Antibody Fv substitutions against an HMA domain-containing protein

The target, an HMA domain-containing protein from the Terrabacteria group, has this sequence: MTRTYIVEGMKNERAVRRIERALFRIDDISYEINFEQSTVIVFFSKMVDDDKVISAISRAGYRAMRL

The binder, an antibody Fv, starts as: VH: QVQLVQSGAEVKKPGSSVKVSCKASGGTLSNRIVSWVRQAPGQGLEWMGRIAPRADATNYAQKFQGRVTITADESTSTAYMELSSLRSEDTAVYYCASINLQNPRLGNAFDIWGQGTMVTVSS VL: DIQMTQSPSSLSASVGDRVTITCRASQGISSFLAWYQQKPGKAPKLLIYDASKLQTGVPSRFSGSGSGTDFTFTISSLQPEDIATYYCQQTKNNRLTFGGGTKVEIK

In silico complex, binder last:
Amino acid sequence: MTRTYIVEGMKNERAVRRIERALFRIDDISYEINFEQSTVIVFFSKMVDDDKVISAISRAGYRAMRL
Amino acid sequence: QVQLVQSGAEVKKPGSSVKVSCKASGGTLSNRIVSWVRQAPGQGLEWMGRIAPRADATNYAQKFQGRVTITADESTSTAYMELSSLRSEDTAVYYCASINLQNPRLGNAFDIWGQGTMVTVSS
Amino acid sequence: DIQMTQSPSSLSASVGDRVTITCRASQGISSFLAWYQQKPGKAPKLLIYDASKLQTGVPSRFSGSGSGTDFTFTISSLQPEDIATYYCQQTKNNRLTFGGGTKVEIK
Repeated sequence: MTRTYIVEGMKNERAVRRIERALFRIDDISYEINFEQSTVIVFFSKMVDDDKVISAISRAGYRAMRL
Repeated sequence: QVQLVQSGAEVKKPGSSVKVSCKASGGTLSNRIVSWVRQAPGQGLEWMGRIAPRADATNYAQKFQGRVTITADESTSTAYMELSSLRSEDTAVYYCASINLQNPRLGNAFDIWGQGTMVTVSS
Repeated sequence: DIQMTQSPSSLSASVGDRVTITCRASQGISSFLAWYQQKPGKAPKLLIYDASKLQTGVPSRFSGSGSGTDFTFTISSLQPEDIATYYCQQTKNNRLTFGGGTKVEIK
């Protein structure tokens, strides 16, 4: 199950690094960070958890919205 | 096509350390997570740990916690695994393997593997 | 950690036979399971991911099925080049684990 998020404020390599560190700590997902489109694609196990992803990105200092 | 090319075979004495390199050719490690997996002669595959090179973030198998250090240098597209306090049971082929973050549907499956590095610890 | 129990540990079959290998996880892993082929002296090669999805370039005689804790890998018609050891791997969490392997030989 895949979800795509728009991430506001992902404007440089430091932002990408911080967002990846937050996503790296989440079990049961894989992710793709597309800097040019300011998106994160997350592949969940069978249960989607948008709040877990959005909260992790928020704690890294960035705002994510599900597409 | 990205390929993972590992450093050459090593012979080590008990108590020493070994550092194996894994260089990405035909691409970078920025969109990959690199794991290290070892295989003792005639035995199965054993995951040791992984690094997200772009994030400089690691996690290790409990068995190797405290003895293994995994690092990466993005400028050279090279990951490293260092195993300290070597014992004869550490004799194995050490593989690097990676997942492709640009294809998240693969999950944590390793789509490319290095050729392996034989490390022999002679007692 | 999630333990992966693979059976049988070895098997012999004739060319053209159907070969079945099983893998059981100690807890639910959904469909997060991969299968690898390792020929002697070579690195493992990914055959199947997400329990049943065939990696690009892998012959269609290879297939996988299952979800939850019980998984099956099948070679529909064994070929001489399929002599190898096959491994399952759970890909559910960040502490990856492998099955013990199944050595496949030709009679």

HC and LC mark the binder's heavy and light chains, each numbered sequentially rather than by an antibody scheme. The site runs from a target helix bearing Glu20, Arg21 and Phe24, through an acidic loop with Asp27 and Asp28, to strands bearing Ser30, Tyr31, Glu32 and Phe43. Initially, HC CDR1 and CDR2 face the helix, HC CDR3 lies along the strands, and LC meets the acidic loop and target Phe43 and Ser45. All structures and binding changes here are computed, reflecting how a model judges each variant's interface, and none is measured.

1. Q: What happens with serine in place of HC Ala57 and leucine in place of LC Phe32? A: Computed binding goes down sharply, and the model cannot place the antibody reliably. In the starting design, HC Ala57 rests against target Phe24, and LC Phe32 against target Phe43 and Ser45. Serine brings polarity to a hydrophobic contact, and leucine lacks the flat aromatic face, so either could be responsible.

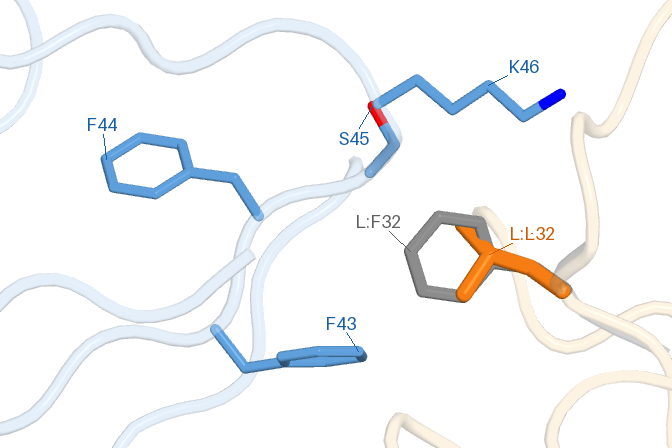
Leucine in place of LC Phe32, overlaid on the earlier pose near target Phe43, Phe44, Ser45 and Lys46, with the old side chain gray, the new one orange and target residues blue. Throughout, dashed lines are the polar contacts of just the one model drawn; the description keeps to bonds found in a majority of the models.

2. Q: How does the design fare with valine in place of HC Ile33 and glutamate in place of HC Asp56? A: Predicted binding is greatly reduced, with no dependable pose. HC Ile33 in CDR1 lies against target Phe24, and the shorter valine may cover that ring less well. HC Asp56 in CDR2 hydrogen-bonds to target Arg21 through its backbone, which glutamate could also do. Their separate effects are unknown.

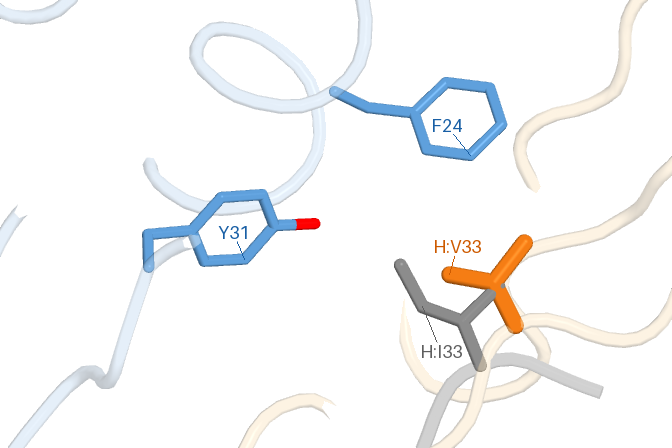
Valine in place of HC Ile33, with target Phe24 and Tyr31.

3. Q: What follows from glycine in place of HC Asp56 and alanine in place of HC Arg105? A: The pair is predicted to impair binding severely, leaving the pose uncertain. Alanine cannot make the hydrogen bond from HC Arg105, in CDR3, to target Thr2. Glycine retains the backbone that binds target Arg21, but removes a charge and may loosen CDR2.

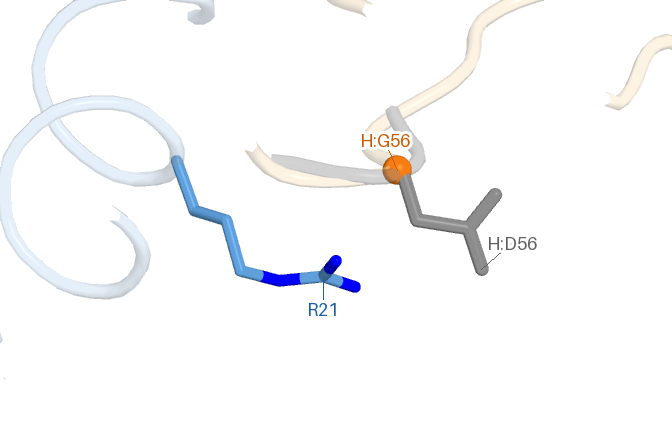
Glycine in place of HC Asp56, with target Arg21.

4. Q: What is the effect of leucine in place of HC Ile51 and arginine in place of HC Gly107? A: Predicted binding is improved, and this candidate becomes the best design so far. Position 51 only grazes target Phe24 with either residue. HC Gly107 hardly reaches target Ser30, whereas arginine lies against target Asp28, Ile29 and Ser45 and hydrogen-bonds to the Asp28 backbone. LC Asn94 also gains a bond to the target Ile26 backbone. A long, positive hydrogen-bond donor plausibly suits this acidic loop, though arginine is not tested alone.

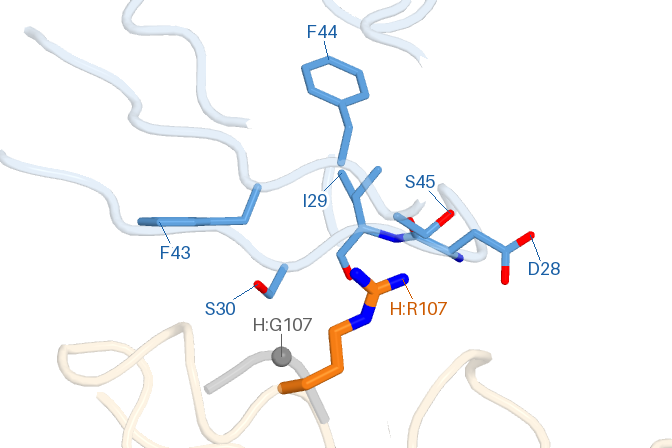
Arginine in place of HC Gly107, with target Asp28, Ile29, Ser30, Phe43, Phe44 and Ser45.

5. Q: What comes of proline in place of HC Ala57 and glycine in place of HC Arg107? A: Computed binding goes down, and the antibody adopts a different pose. Proline has no stable target contact where alanine met target Phe24. Glycine gives up arginine's hold on the acidic loop and merely brushes target Ile6 and Met65. Since the starting pose accommodates Gly107, proline's restricted backbone may contribute to the shift.

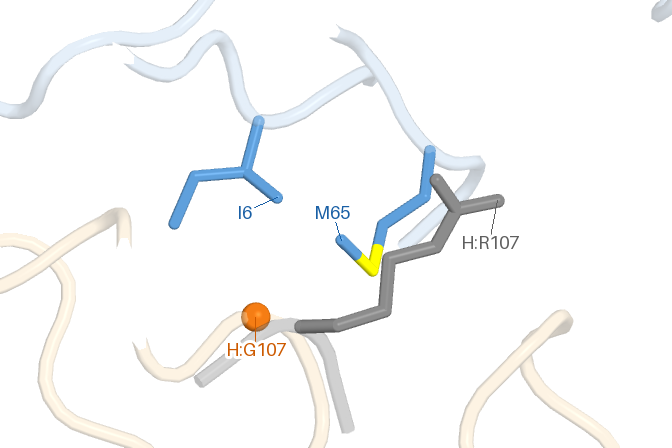
Glycine in place of HC Arg107, with the old binder overlaid on the new pose near target Ile6 and Met65.

6. Q: How does the model respond to tyrosine in place of HC Arg50 and asparagine in place of LC Ser30? A: The combination is predicted to be very damaging, and no credible pose emerges. HC Arg50 both lies against target Phe24 and hydrogen-bonds to its backbone, a dual role that a rigid tyrosine may not reproduce. LC Ser30 only skims target Ser45, making the arginine's loss the likelier cause.

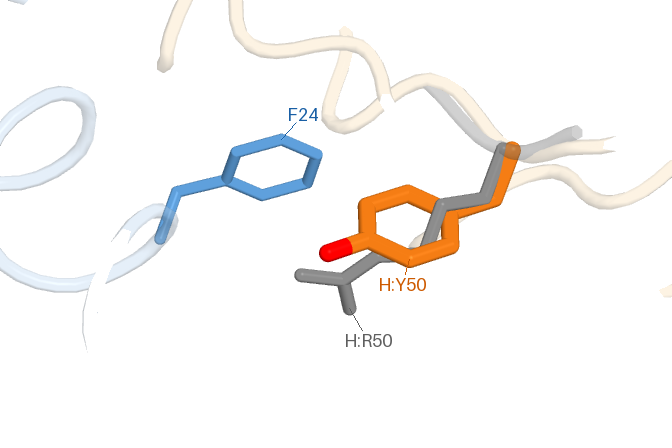
Tyrosine in place of HC Arg50, overlaid on the earlier pose beside target Phe24.

7. Q: What results from aspartate in place of HC Asn59 and serine in place of HC Gln102? A: These substitutions are predicted to strengthen binding, and both join the best design so far. Aspartate settles against target Phe24, which asparagine only grazed, while position 102 remains marginal to target Glu32. The HC Thr58 backbone gains a hydrogen bond to target Arg25, so a negative charge may suit this basic stretch of helix. The gain comes despite LC Asn94 losing its packing on target Asp27 and LC Lys92 nearing the like-charged target Lys46.

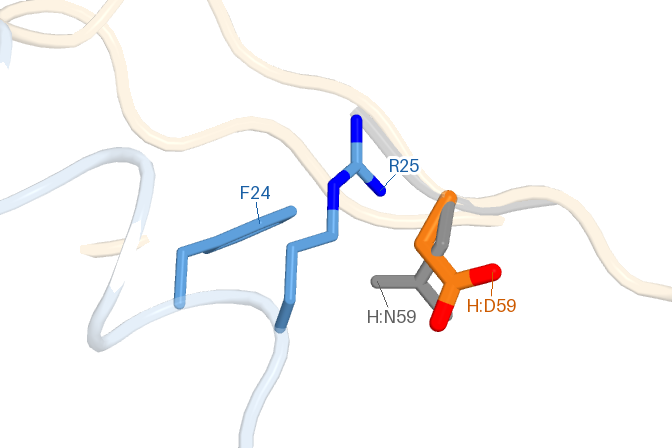
Aspartate in place of HC Asn59, with target Phe24 and Arg25.

8. Q: What happens with serine in place of HC Asp56 and tyrosine in place of HC Arg107? A: Predicted binding is reduced. Serine keeps the backbone bond to target Arg21. Arginine bonded to the backbones of target Asp28 and Phe43; tyrosine bonds to those of Asp28, Ile29 and Ser45 and packs more broadly. However, LC Phe32 loses its packing on target Phe43, and LC Lys92 on target Asp28, though it gains a bond to target Ser45. The ring may displace its neighbors, and the positive charge is gone.

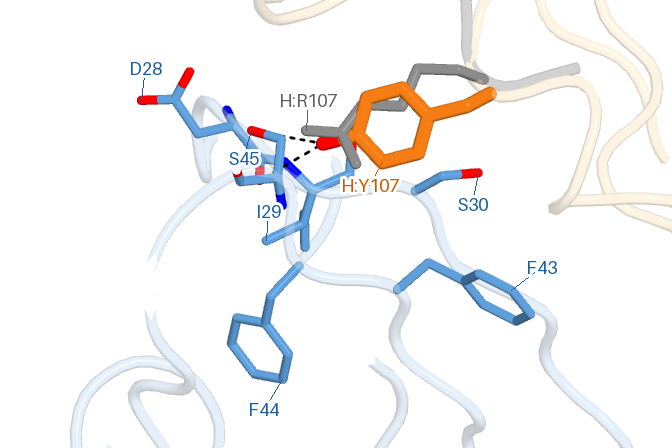
Tyrosine in place of HC Arg107, with target Asp28, Ile29, Ser30, Phe43, Phe44 and Ser45.

9. Q: What is the effect of alanine in place of HC Thr58 and valine in place of HC Ile99? A: Computed binding goes up, making this the best design so far. Position 58 keeps its backbone bond to target Arg25, and position 99 has no lasting target contact either way, so the effect seems indirect. HC Ala52 now meets target Glu20, HC Ser102 bonds to target Glu32, and HC Arg107 bonds to target Ser30 while losing its packing on Ser45. LC Lys92 clears target Lys46, although LC Asn94 loses a bond to target Asp27. The smaller side chains may let the loops settle differently.

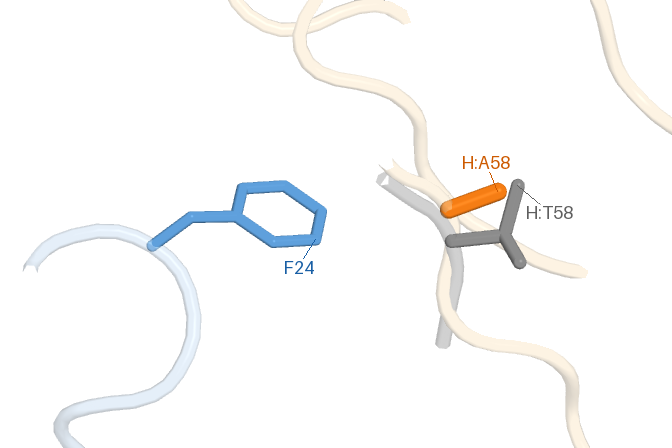
Alanine in place of HC Thr58, with target Phe24.

10. Q: What follows from alanine in place of HC Pro104 and asparagine in place of HC Arg107? A: They are predicted to weaken binding greatly. Proline packed against target Phe43 and made a backbone bond to target Ser30; alanine scarcely reaches either. Asparagine bonds to target Ser30 and touches Phe43, but lacks arginine's bonds to target Asp28, Phe43 and Ser45. HC Ser102 and Arg105 lose contacts too, suggesting that CDR3 loosens without proline's rigidity and arginine's reach.

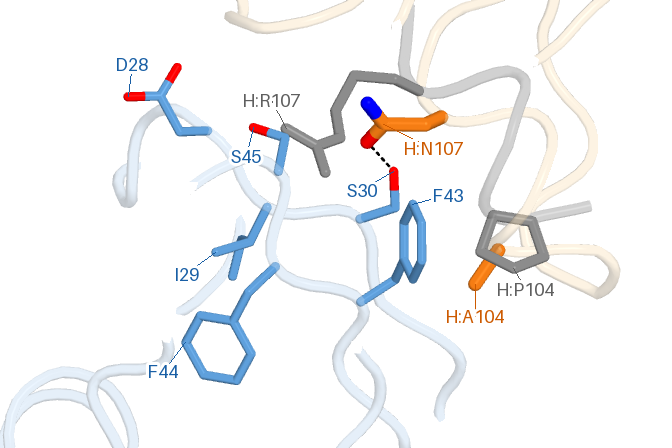
Asparagine in place of HC Arg107 and alanine in place of HC Pro104, with target Asp28, Ile29, Ser30, Phe43, Phe44 and Ser45.

11. Q: How does the design fare with methionine in place of HC Asn31 and lysine in place of LC Asn93? A: The pair is predicted to impair binding. Methionine forfeits asparagine's hydrogen bond to target Glu32. Lysine turns a glancing contact into packing on target Asp27 and Asp28 and a salt bridge with Asp28, but sits near target Lys46. HC Arg107 loses its bonds to target Asp28 and Ser45, and LC Lys92 its packing on Asp28. Another positive residue may simply compete with those already there.

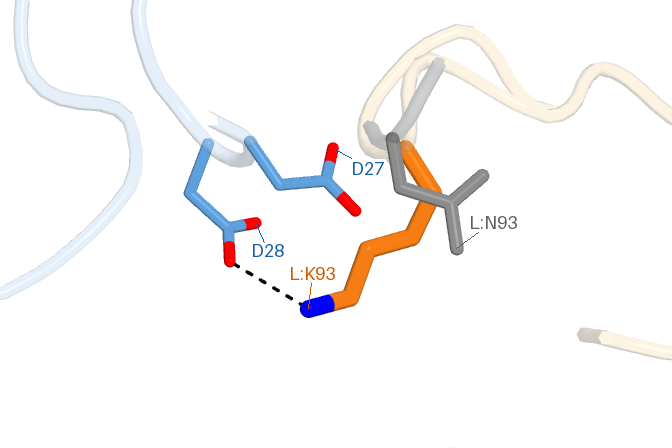
Lysine in place of LC Asn93, with target Asp27 and Asp28.

12. Q: What comes of arginine in place of LC Lys92 and serine in place of LC Asn94? A: Computed binding goes down steeply. Arginine preserves the salt bridge with target Asp28, but loses lysine's packing there and approaches target Lys46. Serine gives up asparagine's hydrogen bonds with target Ile26 and Asp27. LC CDR3 appears to need the right shapes as well as charge and polarity.

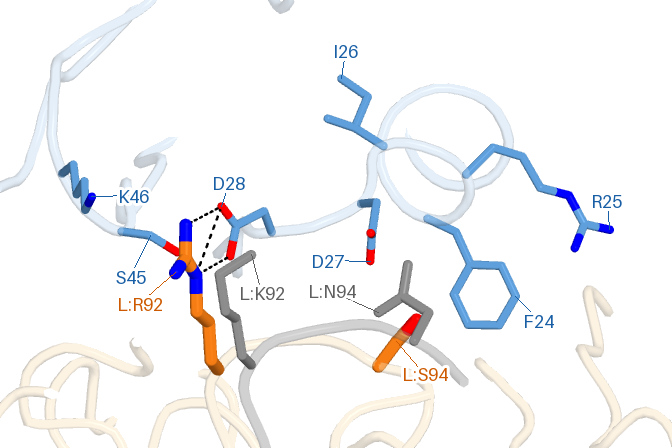
Arginine in place of LC Lys92 and serine in place of LC Asn94, with target Phe24, Arg25, Ile26, Asp27, Asp28, Ser45 and Lys46.

13. Q: What results from proline in place of HC Leu101 and asparagine in place of HC Arg105? A: Predicted binding is strongly reduced. Leucine lay against target Tyr31, and arginine by now against target Phe43; neither replacement keeps its aromatic partner. HC Ser102 and Pro104 also lose their bonds to target Glu32 and Ser30. Shorter side chains and proline's backbone constraint could both disturb CDR3.

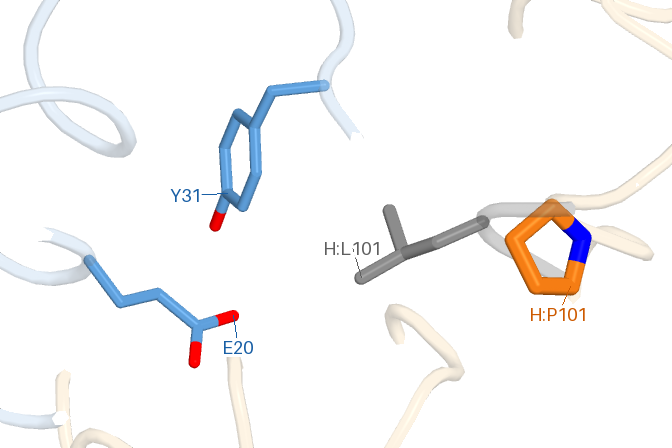
Proline in place of HC Leu101, with target Glu20 and Tyr31.

14. Q: What happens with serine in place of HC Ile33 and tryptophan in place of HC Leu51? A: The substitutions are predicted to be highly damaging, and the model finds no trustworthy pose. Serine removes hydrophobic bulk from beside target Phe24. Leucine hardly contacts that ring, but the much larger tryptophan could distort CDR2. Both candidates that shorten HC Ile33 lose the pose, though each carries another substitution.

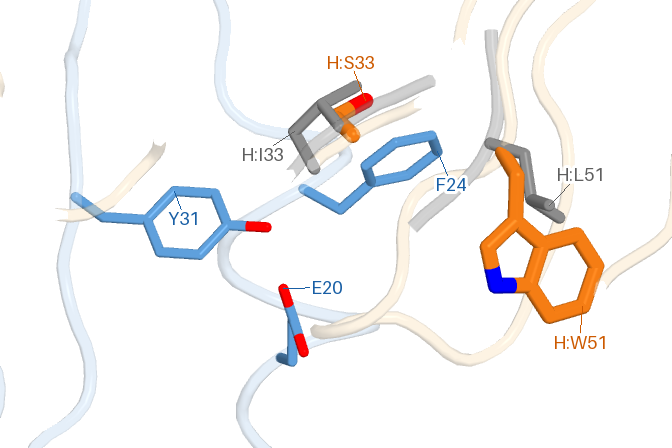
Serine in place of HC Ile33 and tryptophan in place of HC Leu51, overlaid on the earlier pose near target Glu20, Phe24 and Tyr31.

15. Q: What is the effect of glycine in place of HC Asp56 and glutamine in place of HC Ser102? A: Predicted binding is essentially unchanged, and neither substitution is kept. Glycine maintains the backbone bond to target Arg21, while glutamine trades serine's hydrogen bond to target Glu32 for packing. This tolerance of glycine points toward the loss of HC Arg105 in candidate 3, although the surrounding design differs.

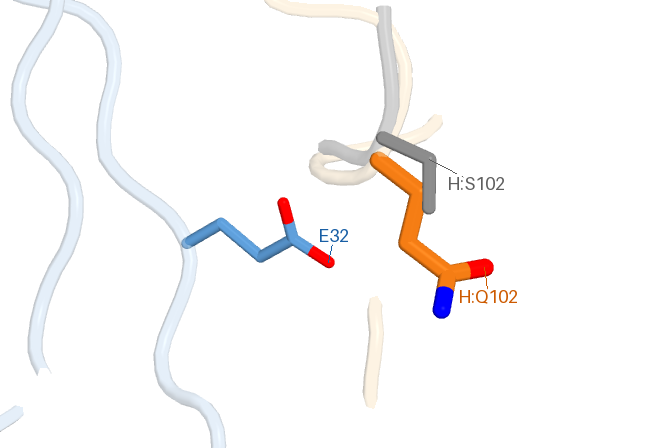
Glutamine in place of HC Ser102, with target Glu32.

16. Q: What follows from leucine in place of HC Ala57 and threonine in place of HC Ala58? A: The candidate is predicted to weaken binding substantially. Leucine still meets target Arg21 and Phe24, and threonine keeps the backbone bond to target Arg25. Yet HC Ala55 shifts its packing from target Arg21 to Arg17, HC Ala52 leaves target Glu20, and HC Ser102 loses its bond to target Glu32. The added bulk probably pushes CDR2 out of position.

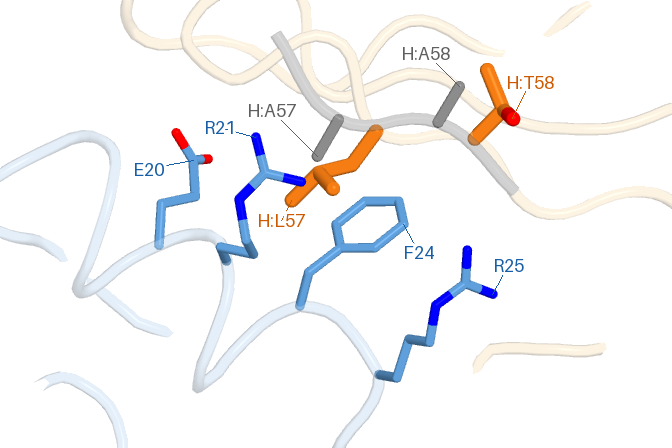
Leucine in place of HC Ala57 and threonine in place of HC Ala58, with target Glu20, Arg21, Phe24 and Arg25.

The overall best is candidate 9, carrying HC Leu51, Ala58, Asp59, Val99, Ser102 and Arg107. Its interface is confidently modelled, and its predicted binding is greatly improved over the start: VH: QVQLVQSGAEVKKPGSSVKVSCKASGGTLSNRIVSWVRQAPGQGLEWMGRLAPRADAADYAQKFQGRVTITADESTSTAYMELSSLRSEDTAVYYCASVNLSNPRLRNAFDIWGQGTMVTVSS VL: DIQMTQSPSSLSASVGDRVTITCRASQGISSFLAWYQQKPGKAPKLLIYDASKLQTGVPSRFSGSGSGTDFTFTISSLQPEDIATYYCQQTKNNRLTFGGGTKVEIK

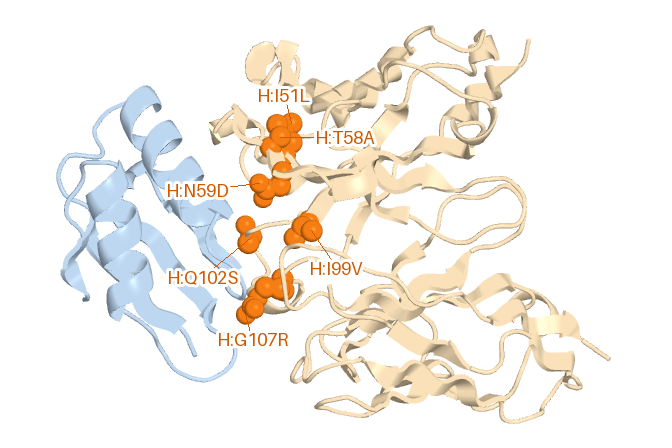
The whole final complex, with the target pale blue, the binder pale orange and side chains that differ from the start as orange spheres.

Because substitutions come in pairs, preferences at single positions remain inferences. At the helix, the predictions favor enclosing target Phe24 with hydrophobic HC Ile33, hydrogen-bonding Arg50 and small alanines at 52 and 57. HC Arg54 and Asp59 form salt bridges with target Glu20 and Arg25, while HC positions 56 and 58 bond through their backbones.

Along the strands, the predictions favor HC Leu101 against target Tyr31, rigid HC Pro104, long HC Arg105 and aromatic LC Phe32 around target Phe43, and polar groups such as HC Asn31 toward target Glu32. At the acidic loop, they favor positive HC Arg107 and LC Lys92, with LC Asn94 supplying hydrogen bonds. They disfavor shortening HC Ile33, adding bulk at HC 57 and 58, introducing proline at HC 57 or 101, replacing HC Arg107, and crowding more positive charge near target Lys46.